The target is a DUF4625 domain-containing protein from Bacteroidota, or possibly one domain of it.

Target sequence: MNTRTLMFGLLLSLGFLAACQKETEEIDTTYPEIDLSAVNAFPKQCGIVKRGEKFSFRASFSDNVELGSASIDIHHNFDHHTHSTEVNDCSMEAVKKPVNPFLLIKAFPIAAGQKTYTINEELVVPADADPGDYHFMIRLTDKAGWQTIRGISIKVQ

Starting minibinder: MSEKLRKAIMRNIELSLEYLGEMAFIADYLIEKLEEEGSEEAAEKLEQVSDAKDKIDEAMQELEEQLEALQ

The two are predicted to dock like this:
């Protein structure tokens, strides 16, 4: 299966190139945008959330044609890994092993036909979660399937 | 394929690899915790998460190959 699978994958890639002539004039390649610049936006780099307290996920999304969907992924970064979509200016705490880390994966449907959407979602970190360094990842897709990901370093206290 | 389209596709694949890598990391964490629990219910969930992890790894390998071919 390996050699035929690899050749099939390569042929699909080449066929995709050949089909491009048919679609080049109609293909929108503009990425959707995630805007975290508002004063009350969250997450922000080095932003702090407190265990047992509510906080709000606030961001604005836009696309030149039509938005698709959005999701977030909040997970620990106690081992100090990095993502290619992240700018990390936070001082990190010492490396540690998780004991009861917070993990949240949540999708946010966006109604069809929207070019802009503002998310304002109340979230909470459980009181018994591990404190420390976390990644707050935001993934946004448009209707065409182009995507943008923002990775923000936050602190759970 | 135009240079603009090629770059857009490559960027989209790179972002998908980032997302899948994160899901693989989370899956590995869940596998570790389910193995530590050791209950019968955990064993069923472990099989499901392990199957999902295998599919993630396979998809990442294929996307990496496609990304290289587009360069």
């Amino acid at each position: 299966m390996n050699t035929r699978t690899l050749m099939f994958g390569l042929l699909l890639s080449l066929g995709f190139l050949a089909a491009c002539q048919k679609e080049t004039e109609e293909i929108d390649t503009t990425y959707p945008e995630i805007d975290l610049s508002a004063v009350n936006a969250f997450p922000k780099q080095c932003g702090i959330v407190k265990r047992g307290e509510k906080f709000s996920f606030r961001a604005s999304f836009s696309d030149n044609v039509e938005l698709g969907s959005a999701s977030i992924d909040i997970h620990h970064n106690f081992d100090h890994h990095t993502h290619s979509t992240e700018v990390n200016d936070c001082s990190m705490e010492a490396v540690k092993k998780p004991v009861n880390p917070f993990l949240l994966i949540k999708a946010f449907p966006i109604a069809a036909g929207q070019k802009t959407y503002t998310i304002n979602e109340e979230l909470v970190v459980p009181a018994d979660a591990d404190p420390g360094d976390y990644h707050f990842m935001i993934r946004l897709t448009d209707k065409a399937g182009w995507q943008t990901i923002r990775g923000i370093s936050i602190k759970v206290q | 394929m135009s240079e603009k389209l090629r770059k857009a596709i490559m960027r989209n694949i790179e972002l998908s690899l980032e997302y899948l890598g994160e899901m693989a990391f989370i899956a590995d964490y869940l596998i570790e915790k389910l193995e530590e629990e050791g209950s019968e219910e955990a064993a069923e969930k472990l099989e499901q998460v392990s199957d999902a992890k295998d599919k993630i790894d396979e998809a990442m390998q294929e996307l990496e190959e496609q990304l290289e071919a587009l360069q």

Nothing here was measured: all structures and binding effects are computational predictions.

The first candidate combines L5F and L15S in the binder's first helix. Leu5 packs against the target's Ile27 and Trp146, and Leu15 against its Gln147 and Ile149. Set against the target, the variant shows a predicted loss in affinity, so the starting design remains the incumbent, the best so far. No reliable pose emerges. Phenylalanine may crowd its site, or serine may leave Ile149 without a nonpolar partner.

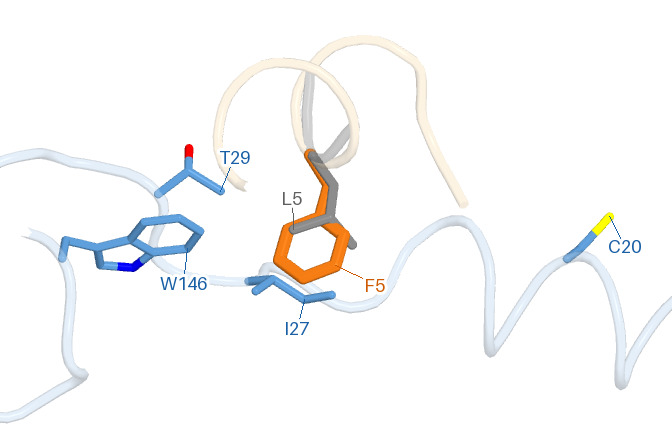
L5F near the target's Ile27, Thr29 and Trp146, with the old side chain in gray, the new one in orange and target residues in blue. The close-ups each come from a single predicted structure, whose polar contacts are dashed; a bond that most other predictions lack is treated as absent in the text.

M1I alters the binder's opening residue, a loop methionine with no lasting target contact. When it is modeled, the complex is essentially unaffected, and the incumbent stays. Isoleucine finds no steady partner either, which probably explains the indifference, although the binder's Phe25 slips off the target's His81.

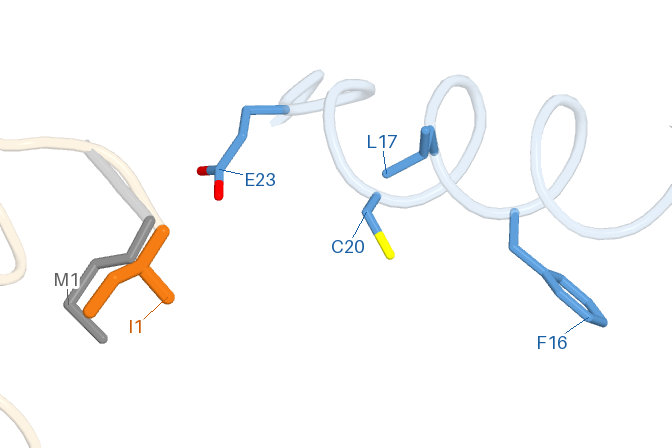
M1I with the target's Phe16, Leu17, Cys20 and Glu23.

N12Y replaces a first-helix asparagine that packs on the target's Trp146 and Gln147 and hydrogen-bonds to the backbone of Gly145 and Gln147, as well as the Gln147 side chain. The change is expected to lower affinity sharply and is dropped. The model cannot place this binder with confidence. A small amide can both donate and accept hydrogen bonds at the edge of a strand, and a bulky ring probably cannot reproduce that geometry.

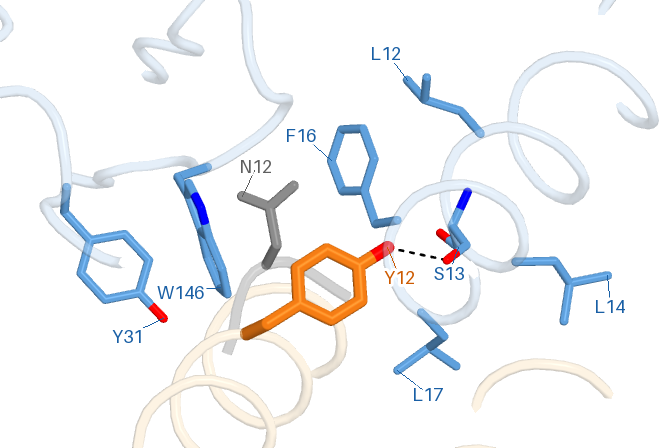
N12Y with target residues including Tyr31 and Trp146.

Next come E22R and E65Q. The binder's Glu22 hydrogen-bonds to and packs on the target's His75 and His83, close to the like-charged Asp73, while Glu65, in the second helix, has no steady target contact. The prediction is a large loss in affinity, and neither change is kept. No trustworthy pose is found. Arginine might seem a natural partner for Asp73, but it may be too long for this site. The pairing leaves that unproven.

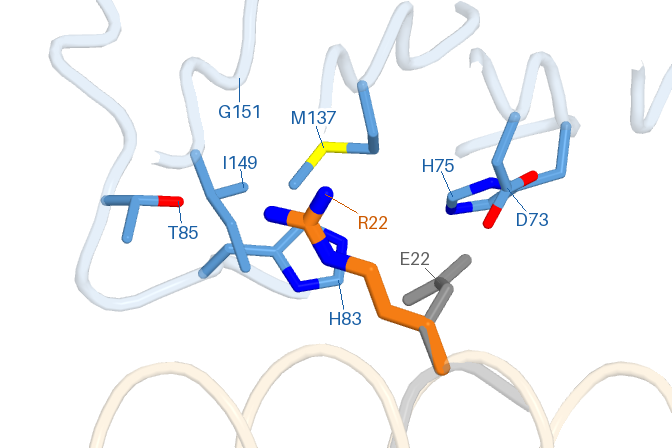
E22R, overlaid on the incumbent's pose, with the target's Asp73, His75, His83 and Met137.

M1L returns to the binder's loop methionine, which holds on to nothing in the target. In the model, the complex is about as stable as before, and the incumbent stands. The pose shifts and the binder's Ile26 picks up the target's Ile105, but Leu1 itself makes no steady contact. This position seems to contribute little.

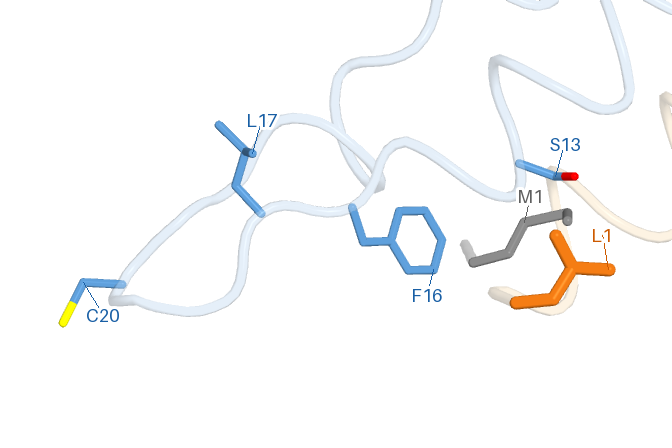
M1L with the target's Ser13, Phe16, Leu17 and Cys20.

Another candidate pairs A8T with E18R. The binder's Ala8 sits against the target's Thr29 and Trp146, while Glu18 packs on His83 and hydrogen-bonds to His83 and Ser84, including the serine's backbone. The pair is expected to lower affinity greatly and is discarded. Its pose is uncertain. Arginine cannot accept hydrogen bonds as glutamate does, and branched threonine may fit poorly where alanine sat, so either could be responsible.

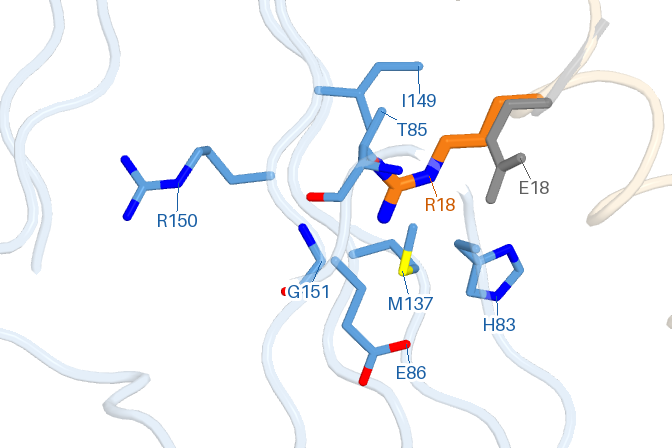
E18R, overlaid on the incumbent's pose, with the target's His83, Thr85, Glu86 and Arg150.

L15V and Y19W lie one helical turn apart. The binder's Leu15 rests on the target's Gln147 and Ile149, and Tyr19 only on Arg139. This variant brings a predicted gain in affinity and becomes the incumbent, with both changes carried forward.

Val15 keeps leucine's partners, while Trp19 spreads over the target's Ser71, Ile72, Asp73, Met137, Arg139 and Ile149. Elsewhere, the binder's Glu18 gains packing on Ile149, and Ile26 on Ile105. The broad indole plausibly covers these strands better than tyrosine, perhaps with room freed by the smaller valine, though neither change is tested alone.

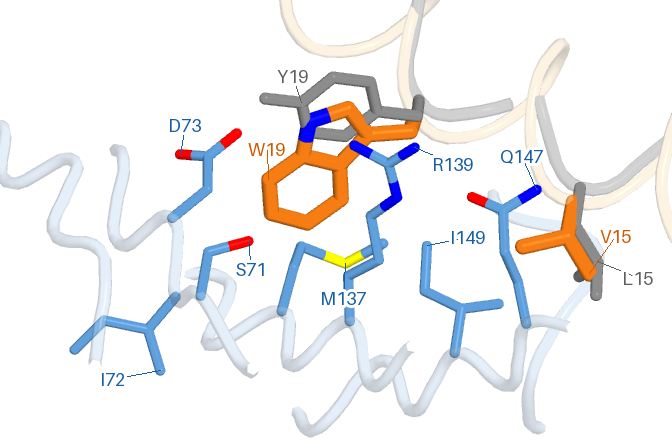
Y19W and L15V with the target's Ser71, Ile72, Asp73, Met137, Arg139, Gln147 and Ile149.

K4L and E22Q follow. The binder's Lys4 only grazes the target's Thr29. Glu22, still near Asp73, now hydrogen-bonds to His75 and packs on His75, His83 and Met137. When the pair is modeled, the complex is destabilized, so the incumbent holds. Leu4 remains marginal, and Gln22 keeps the packing but loses the hydrogen bond. The binder's Met23 also lets go of Asp73, and Phe25 of His75 and His76. Removing the charge while keeping the bulk may simply not be enough.

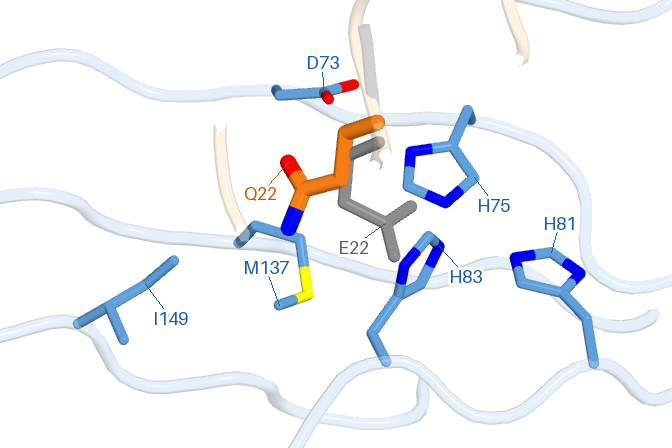
E22Q with the target's Asp73, His75, His81, His83 and Met137.

E18L and E22H replace two binder glutamates together. Glu18 now packs on the target's Thr85 and Ile149, and Glu22 lies against His75, His83 and Met137, hydrogen-bonded to His75. These changes are expected to cut affinity steeply and are not adopted. No dependable pose results. Leucine gives up a polar group beside the target's loop, and a rigid histidine ring may fit badly among the target's own histidines.

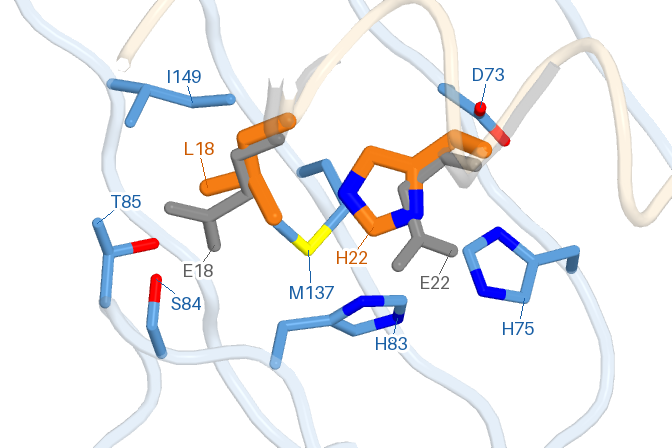
E22H and E18L with the target's Asp73, His75, His83, Ser84, Thr85 and Ile149.

Earlier in the same helix are I9M and R11F. The binder's Ile9 leans on the target's Trp146, and Arg11 on Tyr31. The computed result is a large loss in affinity, and the incumbent is unchanged. The binder has no convincing placement. Phenylalanine lacks arginine's reach and charge, and methionine is floppier than isoleucine, but the two effects cannot be separated.

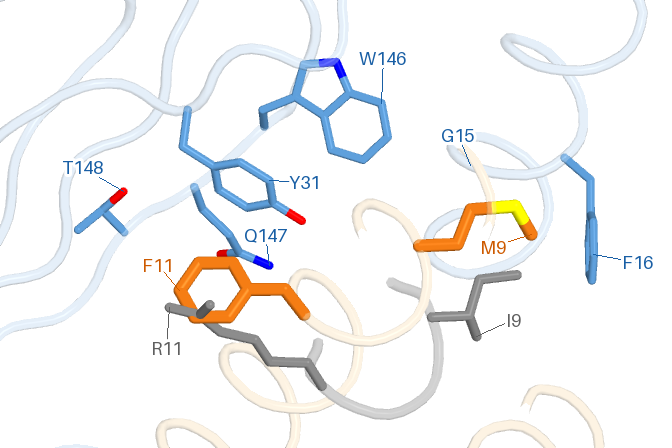
R11F and I9M with the target's Tyr31, Trp146, Gln147 and Thr148.

L5W enlarges the binder leucine that touches the target's Ile27 and Trp146. In the model, the complex is strongly destabilized, and Leu5 stays. Trp5 touches the same residues, while the binder's Trp19 loses the target's Ser71. That hardly explains so large a drop. Since the candidate containing L5F also lost ground, an aromatic ring here may nudge the helix out of place.

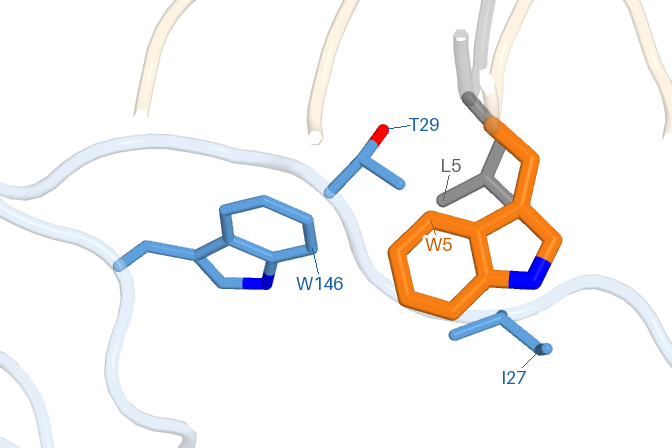
L5W with the target's Ile27, Thr29 and Trp146.

K4L returns, this time with N12D. The binder's Lys4 just brushes the target's Thr29, whereas Asn12 packs on Tyr31, Trp146 and Gln147 and hydrogen-bonds to Tyr31, Gly145 and Gln147. The combination is expected to lower affinity severely and is set aside.

Leu4 still only brushes Thr29. Asp12 keeps its packing on Trp146 and Gln147, but its hydrogen bonding shrinks to the Gln147 backbone, and the binder's Trp19 loses Ser71. Aspartate has asparagine's shape without its donor group, making it the likelier cause, although K4L is never tested alone.

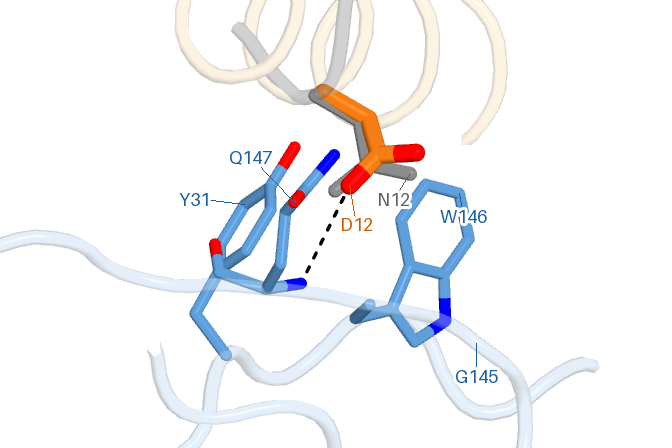
N12D with the target's Tyr31, Gly145, Trp146 and Gln147.

E32N and E36R change two glutamates late in the binder's first helix, neither in steady contact with the target. The variant shows no real change in predicted affinity, and the incumbent remains. Neither replacement engages the target, which probably explains why so large a swing in charge matters so little.

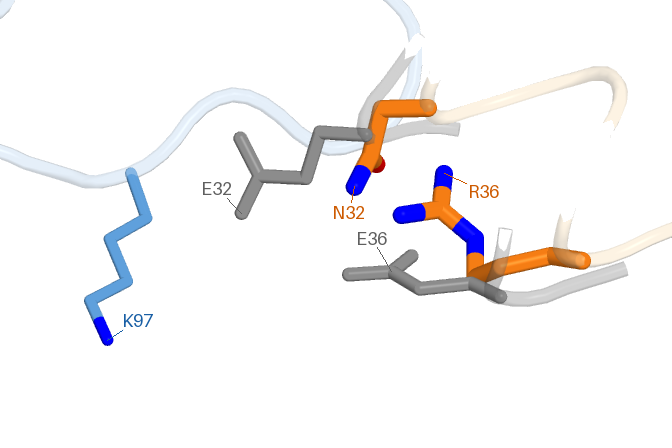
E36R and E32N with the target's Lys97.

R11Q shortens and neutralizes the binder arginine lying against the target's Tyr31. When it is modeled, the complex is greatly destabilized, so Arg11 is retained. Gln11 still touches Tyr31, but the binder's Asn12 loses packing and a backbone hydrogen bond to Gln147, and Phe25 loses His76. Arginine may steady its neighbor's network, a role that phenylalanine would presumably also struggle to fill.

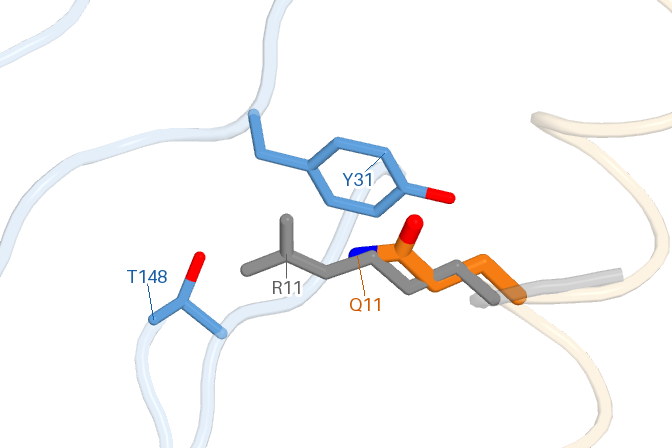
R11Q with the target's Tyr31 and Thr148.

F25Y comes with Q48A. The binder's Phe25 packs among the target's His75, His76 and His81, while Gln48, in the second helix, has no lasting contact. Together they are expected to raise affinity, and both enter the new incumbent. Tyr25 keeps the histidine contacts and adds packing and a hydrogen bond to the target's Asp79. Its hydroxyl is the plausible source of the gain, though Ala48, which stays off the interface, could help by favoring a helix.

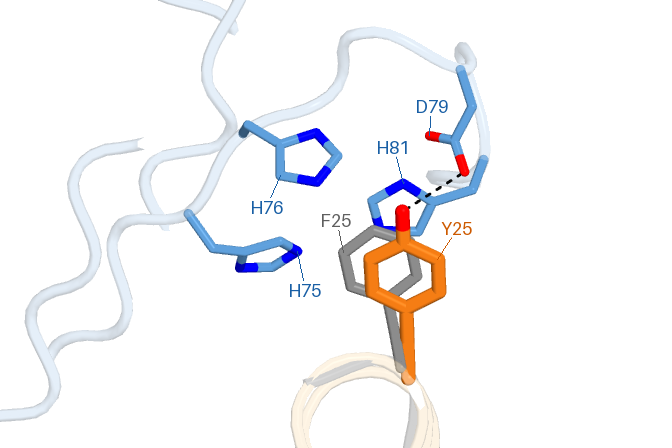
F25Y with the target's His75, His76, Asp79 and His81.

V15Q and Y25H revisit two changed binder positions. Val15 packs on the target's Gln147 and Ile149, and Tyr25 lies among His75, His76 and His81 while bonding to Asp79. The prediction is a heavy loss in affinity, and the incumbent survives.

Gln15 keeps its packing and even adds a hydrogen bond to the Ile149 backbone, but the binder's Asn12 stops packing on Gln147. His25 still bonds to Asp79 and touches His81, yet leaves His75 and His76. Hydrogen bonds apparently do not make up for the lost packing, whichever change matters more.

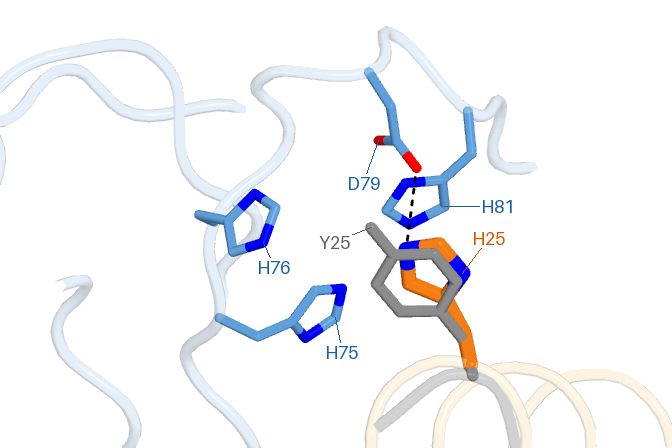
Y25H with the target's His75, His76, Asp79 and His81.

E22A trims a binder glutamate that now hydrogen-bonds to the target's His75 and His81 and packs on His75 and Met137. When it is modeled, the complex is stabilized, and this candidate becomes the incumbent.

Ala22 gives up those contacts and packs on the target's Asp73. The binder's Glu18 gains a hydrogen bond to the Ser84 backbone and Tyr29 reaches Leu103, while Met23 loses Asp73 and Ile105. Arginine, glutamine and histidine at position 22 all appeared in weaker candidates, albeit with other changes, so small size may be what lets the helix settle.

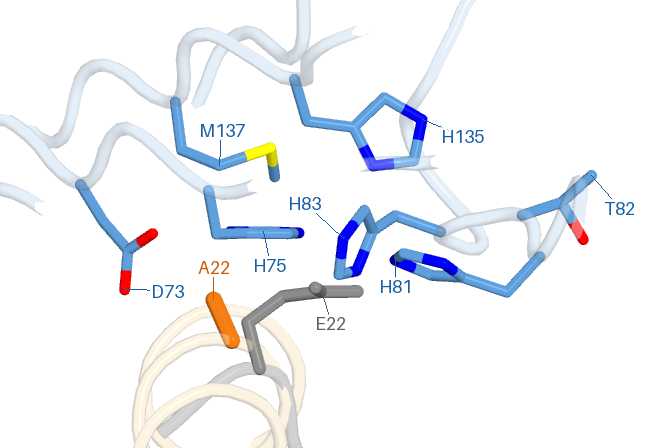
E22A with the target's Asp73, His75, His81, His83 and Met137.

This is the best design overall. It carries L15V, Y19W, E22A, F25Y and Q48A, has a confidently modeled interface, and is predicted to bind far better than the start.

Final sequence: MSEKLRKAIMRNIEVSLEWLGAMAYIADYLIEKLEEEGSEEAAEKLEAVSDAKDKIDEAMQELEEQLEALQ

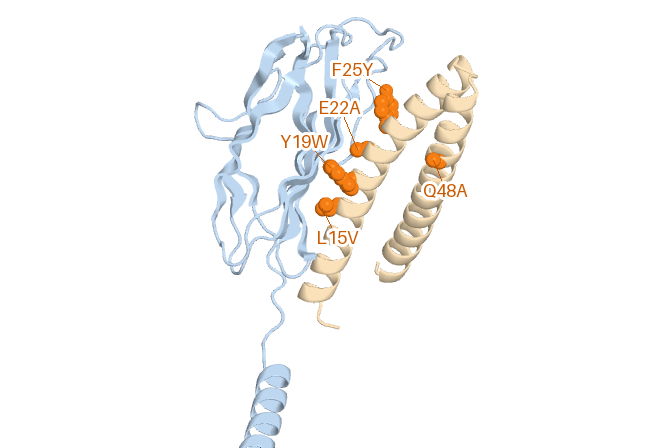
The final complex, with the target in pale blue, the binder in pale orange and side chains that differ from the start as orange spheres.

The predictions favor a binder whose first helix carries the interface. At one end, modest nonpolar side chains, Leu5, Ala8 and Ile9, gather around the target's Trp146. Arg11 lies on the target's Tyr31 and bonds to Gln147 and Thr148, while Asn12 supplies a donating and accepting amide to Gly145 and Gln147, supported by Ser16.

In the middle, the models prefer a compact nonpolar residue at binder position 15 against the target's Ile149, glutamate at 18 for Ser84, a broad tryptophan at 19 across the strands, and a small alanine at 22 beside Asp73. Farther along, Tyr25 joins histidine packing to a hydrogen bond with the target's Asp79. The binder's Ile26 and Tyr29, never varied, cover the patch around the target's Pro101, Leu103 and Ile105.

The predictions argue against aromatic bulk at binder position 5 and against replacing Arg11 or Asn12. Less firmly, because the changes came in pairs, they disfavor polar residues at 15, loss of Glu18, large replacements at 22 and a smaller ring at 25. The changes tried at positions 1, 32 and 36 make little predicted difference.